# Side-chain changes in an antibody Fv modelled against an Aha1-like domain

The target is an Activator of Hsp90 ATPase homologue 1/2-like C-terminal domain-containing protein from Pseudomonadota: MTDDRTLRTSRSLPFSPEEIYGAFASPELLAAWWGPEGFSNTFEIHQFTEGGRWKFVMHAPDGTDYQNESTFEALEPNSKIVIHHDCPPKFRLTVELTAEGRGTHVTWTQVFEDAQTAQAVKERAGPANEQNLDRLTRVLEQAETP

The starting binder is an antibody Fv: VH: QVQLQESGPGLVKPSETLSLTCTVSGGSISSRGYSWGWIRQPPGKGLEWIGSIYHSGKTNYNPSLKSRVTISVDTSKNQFSLKMNSMTAADTAVYYCARGNKKRKFYYPFFSPDDFDYWGQGTLVTVSS VL: QSALTQPPSVSGAPGQRVAISCTGSSANIGVLLYVHWYQQLPRTAPKLLIYGNDKRESGVPDRFSGSQSGTSASLVITGLQPEDEADYFCQSFDLSLDASVFGTGTKVTVL

Structure prediction before any mutation:
């Protein structure tokens, strides 16, 4: 098992690293795919640059709103996105994009500030991360179809 | 201002089904940002959450009671209801309905427990032959 | 693992400070697992007092305060008044049970 503060998944997607990186850089695309199934987003700030702020509200299907205050901590074009979740629970999400033929191997690594928090969320957050990657796939498929 | 009032029988025979209704006034049960719960208190004892229903119709029940509890909503009457099957003497309690507040600031999905900001007066239900 | 434990009773003279503990576990008190507090006066419905560990509901006097540390929470009443004589309950969500849970309750007696 990995570090007890860490949730990790990976997926091979049939899109280039540039296309996947662009889905983070575009506030329109990112708002459309971010979060578990059924969530929508309202962005207040999306400064896609190193140290830039990302402030938004996630809208759950049950009507609950979740505030999100994050930082784009590191951005390596077409290769790596590091997002720090600045509100509780604090965590760092590292998304790594490795070219794989005409597609990309995406590594999704979420490190919480402590093991107690990671343990508390993992049964719910793990499936949610998979749903988020499903949504990323769908938004990029729609962008390819004129 | 929101007000909640329980209604239903005060006496139920063993093995029968309890049916209670909570009428909401001063606000809409359909409003986004609230949940609607049932909580009970046996005489001289503590509080036990029975379950909640959200404006979406989604329910969440206490696992210890789930097999015999149904909570439903009637938006046209601005009411939500509790049915509890197979009543026993151990189910004798004051039953409260309450509104759960979902408009507090939350930061991470899945961690939005209800804080019940408005309660009904409660209704005593006695289970006796 | 599911219960929130409180002392059965505490007491104090008018003007004194009393504290009520709520002891839980990592399944029900922690970083995302907020504690709420209710006051129940004799023969009345519970009333929300503190939400989100430390925030007072509208109309609640400043002498009531809440805090959380580790897997425990505390309600403190300073300047104890005769009308504070009541039962007090903590509440949180338990991830193992997937359920809202209330503490065992504490009777506050004003001497």
């Amino acid at each position: 098992m990995t570090d007890d503060r860490t949730l990790r998944t990976s997926r091979s997607l049939p899109f280039s690293p540039e296309e996947i990186y662009g889905a983070f850089a575009s506030p329109e695309l990112l708002a459309a795919w971010w979060g578990p199934e059924g969530f929508s987003n309202t962005f207040e700030i999306h400064q896609f640059t190193e140290g830039g702020r990302w402030k938004f509200v996630m809208h759950a299907p049950d009507g609950t709103d979740y505030q999100n205050e994050s930082t784009f901590e590191a951005l390596e074009p077409n290769s790596k996105i590091v997002i720090h979740h600045d509100c509780p629970p604090k965590f760092r999400l590292t998304v790594e994009l490795t070219a794989e033929g005409r597609g990309t191997h995406v590594t999704w690594t979420q490190v919480f500030e402590d093991a107690q928090t990671a343990q508390a969320v993992k049964e719910r957050a793990g499936p949610a991360n998979e749903q988020n990657l499903d949504r990323l796939t769908r938004v990029l498929e729609q962008a390819e179809t004129p | 201002q929101v007000q909640l009032q329980e209604s239903g029988p005060g006496l139920v025979k063993p093995s029968e089904t309890l049916s209670l209704t909570c009428t909401v006034s001063g606000g809409s049960i359909s409003s986004r940002g609230y949940s609607w719960g049932w909580i009970r208190q046996p005489p001289g004892k503590g509080l036990e959450w029975i379950g909640s229903i959200y404006h979406s119709g989604k329910t969440n029940y206490n696992p210890s009671l789930k097999s015999r509890v149904t909570i439903s909503v009637d938006t046209s009457k601005n009411q939500f209801s509790l049915k509890m099957n197979s009543m026993t003497a151990a189910d004798t309690a004051v039953y409260y309905c309450a509104r759960g507040n979902k408009k507090r600031k939350f930061y991470y999905p899945f961690f939005s427990p209800d804080d019940f900001d408005y309660w009904g007066q409660g209704t005593l239900v006695t289970v006796s032959s | 693992q599911s219960a929130l434990t409180q002392p059965p009773s505490v007491s104090g003279a008018p003007g004194q400070r009393v504290a009520i503990s709520c002891t839980g576990s990592s399944a029900n008190i922690g970083v995302l697992l907020y504690v709420h507090w209710y006051q129940q006066l004799p023969r009345t419905a519970p009333k929300l007092l503190i939400y989100g560990n430390d925030k007072r509901e509208s109309g609640v006097p400043d002498r009531f305060s809440g805090s959380q540390s580790g897997t425990s929470a505390s309600l403190v009443i300073t300047g104890l008044q005769p009308e504070d004589e009541a039962d007090y309950f903590c509440q949180s969500f338990d991830l193992s049970l997937d359920a809202s849970v209330f503490g065992t309750g504490t009777k506050v007696t004003v001497l």

The site spans a target strand (Thr64 to Gln67), loops around Asp62 and Pro88, and a helical face from Gln116 to Ala128. Initially, heavy Arg32 forms a salt bridge with target Asp65, CDR-H3 lies against Gln67, Cys87 and Pro88, and light Leu32 rests on target Val121. Numbering is sequential along each chain.

Structures and effects alike come from comparing predicted interfaces, not from measurement. Each mutant is built on and compared with the template, the best design so far.

## The strand and the helix edge

The first mutant has arginine in place of heavy Phe106, whose backbone hydrogen-bonds to that of target Gln67. It is predicted to bind better and becomes the template. Arginine keeps the bond and also packs on target Tyr66, suggesting that a long, flexible side chain suits this strand.

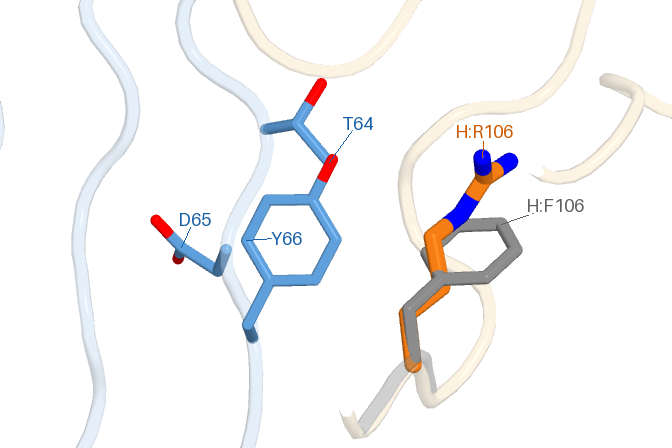
Arginine in place of heavy Phe106 beside target Thr64, Asp65 and Tyr66, with the old side chain gray, the new orange and the target blue. In every panel, a dashed line is a polar contact in that particular model; a bond that most other predictions lack is treated as absent in the text.

Isoleucine in place of light Ser26, which only grazes target Gln116, leaves predicted binding about the same, and the template stands. Isoleucine does pack on Gln116, but this peripheral contact seems to be worth little.

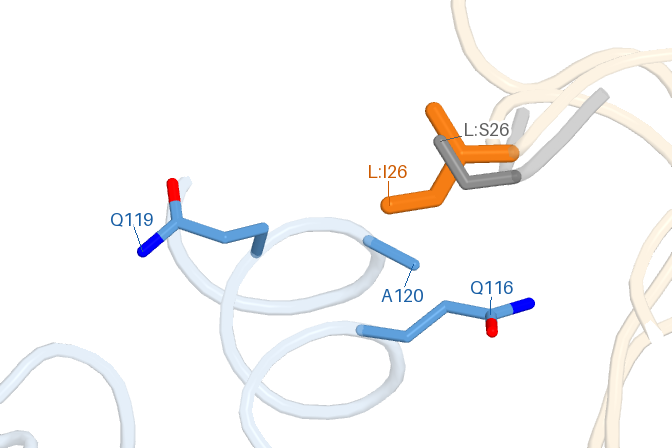
Isoleucine in place of light Ser26, with target Gln116, Gln119 and Ala120.

Heavy Tyr107 lies against target Gln67, Cys87 and Pro88. With valine in its place, the Fv is predicted to bind far worse, and tyrosine stays. The complex has no reliable pose. Short, branched and nonpolar, valine may be unable either to cover this surface or to compensate with a hydrogen bond.

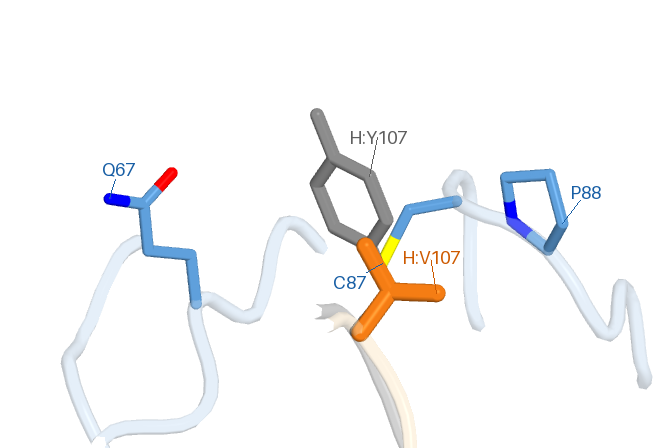
Valine in place of heavy Tyr107, with target Gln67, Cys87 and Pro88.

## The heavy chain around the Asp62 loop

Arginine in place of heavy Tyr54 replaces a ring that packs on target Asp62. The mutant is predicted to bind worse and is dropped. Yet arginine keeps the packing and adds a salt bridge to Asp62, while heavy Pro109 reaches target Met58 and heavy Ser112 hydrogen-bonds to target Tyr66. These gains do not explain the loss; another long cation may sit poorly near the already basic heavy loops.

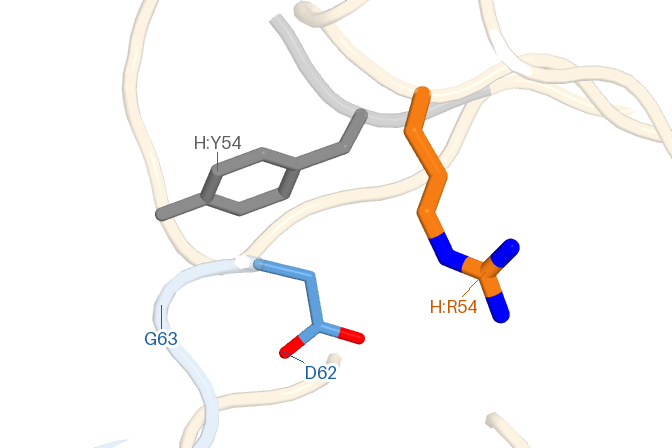
Arginine in place of heavy Tyr54, with target Asp62 and Gly63.

Heavy Lys103 has no lasting contact with the target. Arginine in its place is predicted to bind about equally well and is not kept. It too stays clear of the target, as might be expected of a like-for-like exchange, although heavy Lys102 gains contact with target Asp62, and heavy Pro109 with target Pro36 and Met58.

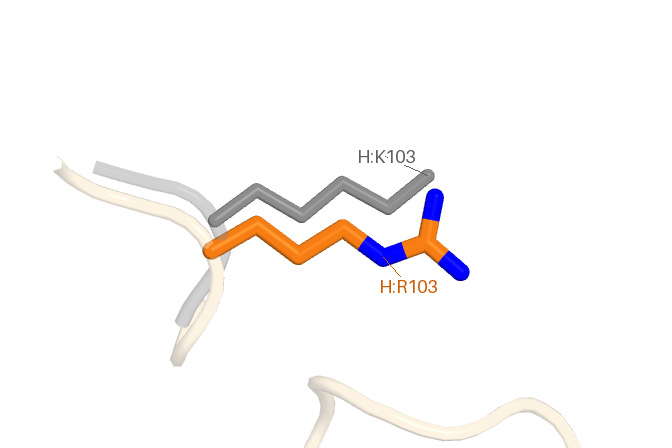
Arginine in place of heavy Lys103, with no target residue near enough to draw.

## The proline loop and the helical face

One mutant pairs isoleucine in place of heavy Tyr108 with tyrosine in place of light Leu32. In this comparison, Tyr108 packs on target Pro89, Phe91, Phe112 and Val121, and Leu32 on Pro89. The pair is predicted to bind far worse, so both are discarded. No dependable pose emerges. Losing a ring from this hydrophobic patch or crowding it with another could be responsible; the two cannot be separated.

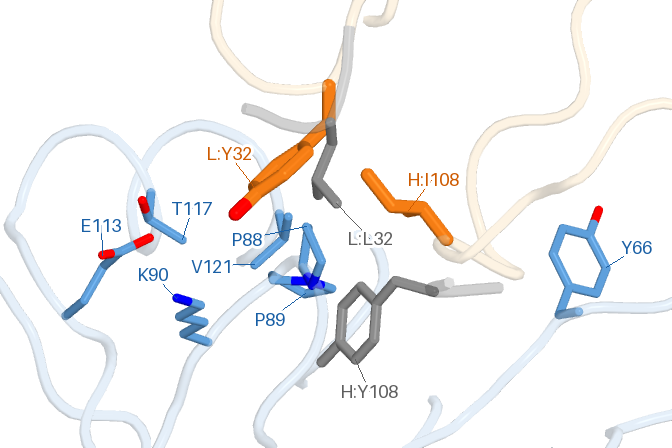
Isoleucine in place of heavy Tyr108 and tyrosine in place of light Leu32, with target residues including Pro88, Pro89 and Val121.

Asparagine in place of heavy Tyr107 again removes the ring from target Gln67, Cys87 and Pro88. Predicted binding is essentially unchanged, and the template retains tyrosine. Asparagine packs on Cys87 and hydrogen-bonds to the Gln67 backbone, while heavy Pro109 gains target Met58. The bond plausibly offsets the lost packing, which valine could not do.

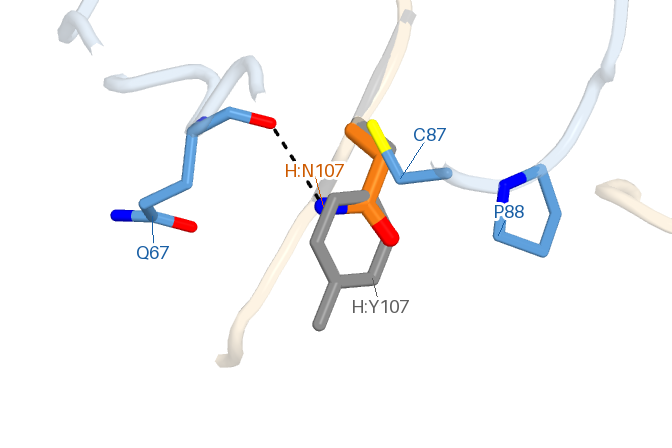
Asparagine in place of heavy Tyr107, with target Gln67, Cys87 and Pro88.

Light Leu95 rests on target Ala120. Tryptophan in its place is predicted to bind neither better nor worse and is set aside. The larger ring lies on target Glu123 instead, apparently trading one helix contact for another. Elsewhere, heavy Ser56 hydrogen-bonds to the target Pro61 backbone and heavy Lys102 meets target Asp62.

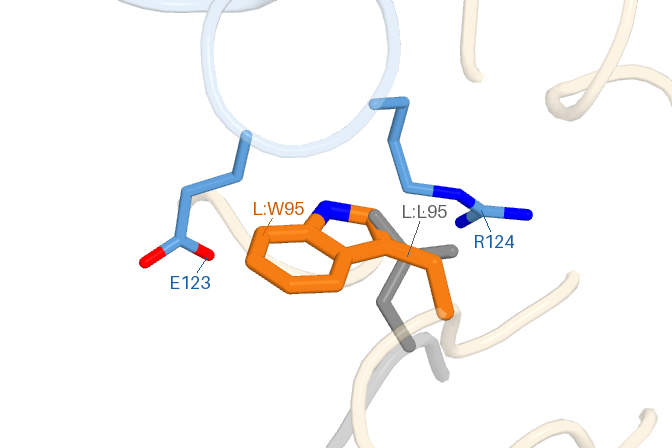
Tryptophan in place of light Leu95 near target Glu123 and Arg124, with the old binder overlaid on the new pose.

## The Asp62 loop and the adjoining strand

Aspartate in place of heavy Tyr54 comes together with asparagine in place of heavy Arg106. The old residues touch target Asp62 and target Tyr66 and Gln67, respectively. This mutant is predicted to bind worse and is not adopted. Asp54 only brushes Asp62, and Asn106 scarcely reaches Gln67, losing both the backbone bond and Tyr66. Heavy Lys102 also loses its hydrogen bond to target Thr64. A looser hold on the strand may outweigh new contacts from heavy Arg32 to the target Ala60 backbone and from heavy Pro109 to target Met58.

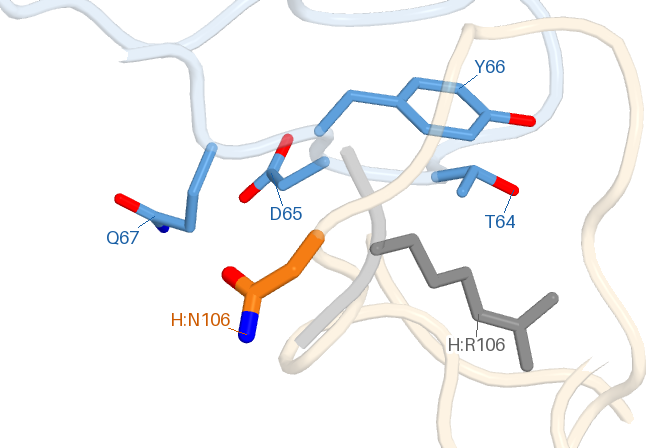
Asparagine in place of heavy Arg106, with target Thr64 to Gln67.

Aspartate in place of heavy Tyr54, the ring against target Asp62, is next made alone. It is predicted to bind better and becomes the template, implicating Asn106 in the preceding loss. Asp54 packs on Asp62 despite their like charges, heavy Arg32 bonds to the target Ala60 backbone, and heavy Lys102 settles on target Asp62 and Gly63. A short acid may accommodate these basic neighbours better than tyrosine or arginine does.

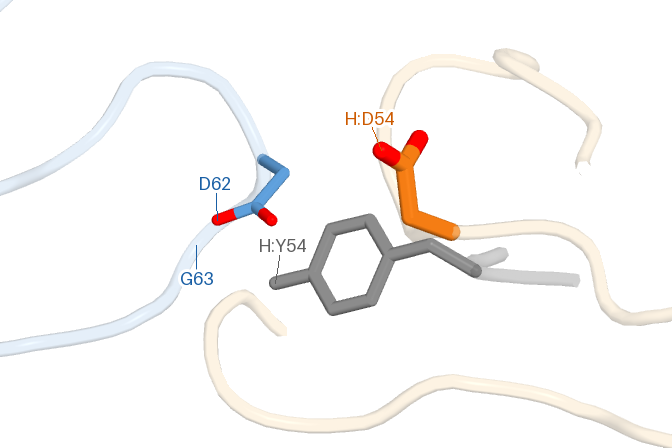
Aspartate in place of heavy Tyr54, with target Asp62 and Gly63.

## The light chain and CDR-H3 at the helix

Light Phe93 makes only glancing contact with target Arg124. Glutamate in its place has no clear effect on predicted binding and is not retained. It forms no steady contact, so the possible charge pair seems unrealised. Light Leu32 gains target Ala120, while heavy Asp54 leaves target Asp62 and heavy Lys102 loses its bond to target Thr64.

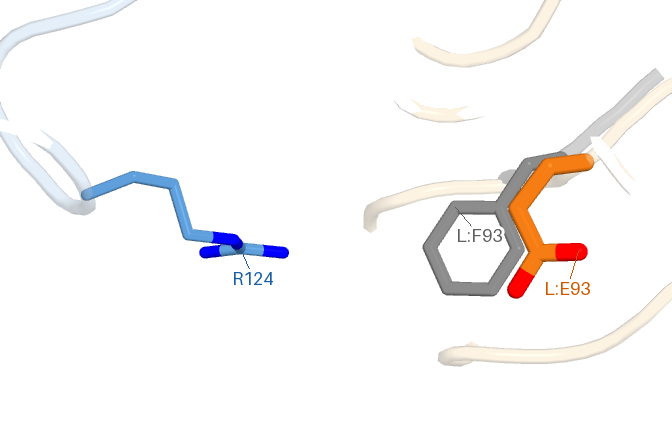
Glutamate in place of light Phe93, with target Arg124.

Phenylalanine in place of heavy Tyr108 is combined with arginine in place of heavy Pro109. In this template, Tyr108 lies on target Pro36, Phe39 and Tyr66, and Pro109 on target Pro89 and Val121. The mutant is predicted to bind worse, leaving the template unchanged. The pose shifts: Phe108 moves onto target Pro89, Phe91, Val121 and Ala125, while Arg109 makes only marginal contacts. Heavy Lys102 gains a backbone bond to target Asp65 but loses a salt bridge to Asp62. Replacing a rigid, nonpolar proline may unsettle the loop, though neither mutation is isolated.

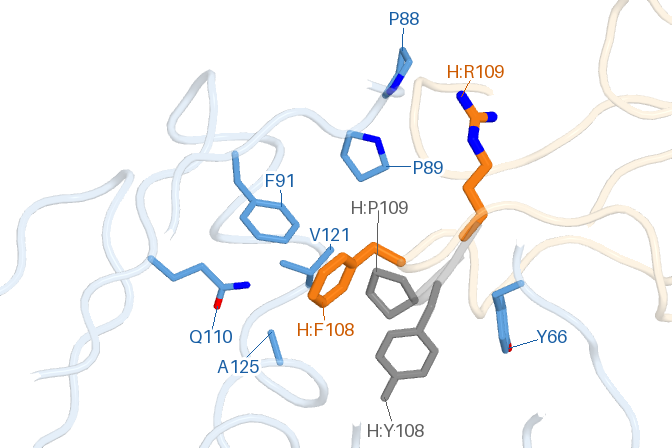
Phenylalanine in place of heavy Tyr108 and arginine in place of heavy Pro109, with target residues including Tyr66, Pro89, Phe91 and Val121.

Lysine in place of heavy Arg104, which skims target Asp65, accompanies leucine in place of light Val31, which packs on target Gln116. Together they are predicted to bind better, and both enter the template. Lys104 remains marginal, whereas Leu31 spans Gln116 and Ala120, and light Leu32 also gains Ala120. Heavy Lys102 pairs with the target Asp65 backbone but loses its Thr64 bond; the heavy Arg32 salt bridge and heavy Asp54 packing also go. Fuller coverage of the helix may help, but neither mutation can be credited alone.

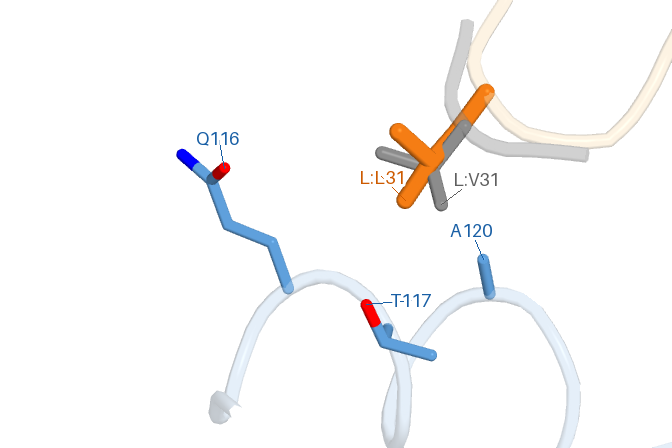
Leucine in place of light Val31, with target Gln116, Thr117 and Ala120.

Alanine in place of heavy Pro113, which has no steady target contact, is paired with valine in place of light Leu31, which covers target Gln116 and Ala120. The result is predicted to bind far worse and is rejected. Ala113 makes no steady contact either, and Val31 lies on target Thr117 in a shifted pose. Heavy Tyr108 leaves target Pro36 and Phe39 for Pro89, heavy Pro109 moves onto target Phe39 and Tyr66, and heavy Lys102 loses its backbone bond. Since earlier templates tolerate valine, Pro113 may brace CDR-H3, although this is untested alone.

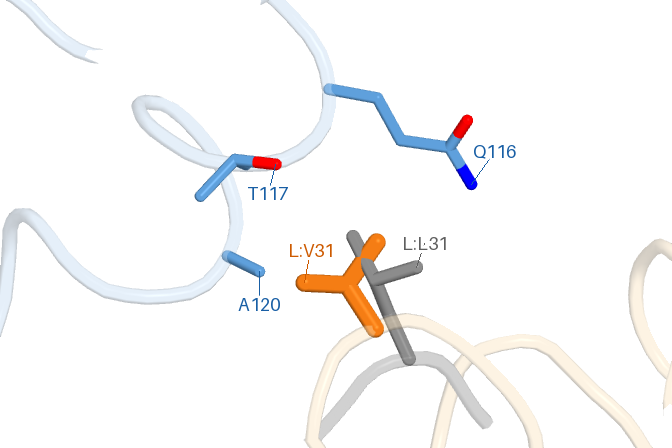
Valine in place of light Leu31, with target Gln116, Thr117 and Ala120.

## What the target wants from a binder

The best design carries heavy Asp54, Lys104 and Arg106 and light Leu31: VH: QVQLQESGPGLVKPSETLSLTCTVSGGSISSRGYSWGWIRQPPGKGLEWIGSIDHSGKTNYNPSLKSRVTISVDTSKNQFSLKMNSMTAADTAVYYCARGNKKKKRYYPFFSPDDFDYWGQGTLVTVSS VL: QSALTQPPSVSGAPGQRVAISCTGSSANIGLLLYVHWYQQLPRTAPKLLIYGNDKRESGVPDRFSGSQSGTSASLVITGLQPEDEADYFCQSFDLSLDASVFGTGTKVTVL

It is predicted to bind far better than the starting Fv, with moderate confidence in the modelled interface.

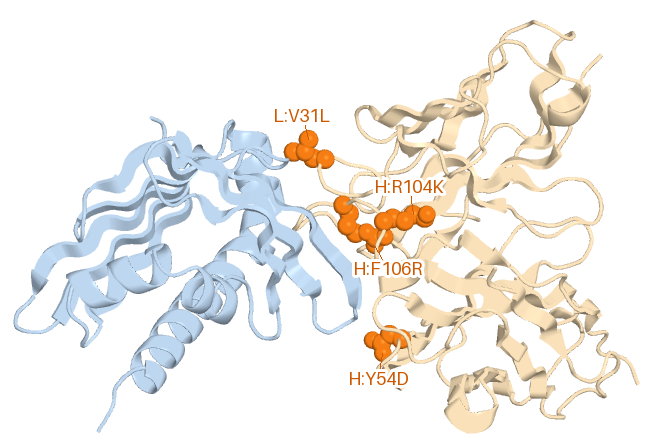
The final complex, with the target pale blue, the binder pale orange and the changed side chains as orange spheres.

The predictions favor an interface carried by CDR-H3. Heavy Lys102 and Arg106 pair with the target backbone at Asp65 and Gln67, their long, basic side chains reaching Asp62 and Tyr66, respectively. Heavy position 107 needs a ring or a hydrogen-bonding amide against Gln67 and Cys87. Heavy Tyr108, Pro109 and Phe110 supply rings for the hydrophobic surface of target Pro36, Phe39, Pro88, Pro89 and Val121. At the margins, the predictions favor a short acid at heavy 54 and leucines at light 31 and 32 against the helix.

They disfavor valine at heavy 107, arginine at heavy 54 and probably asparagine at heavy 106. On the weaker evidence of paired mutations, heavy Tyr108, Pro109 and Pro113 are best left in place.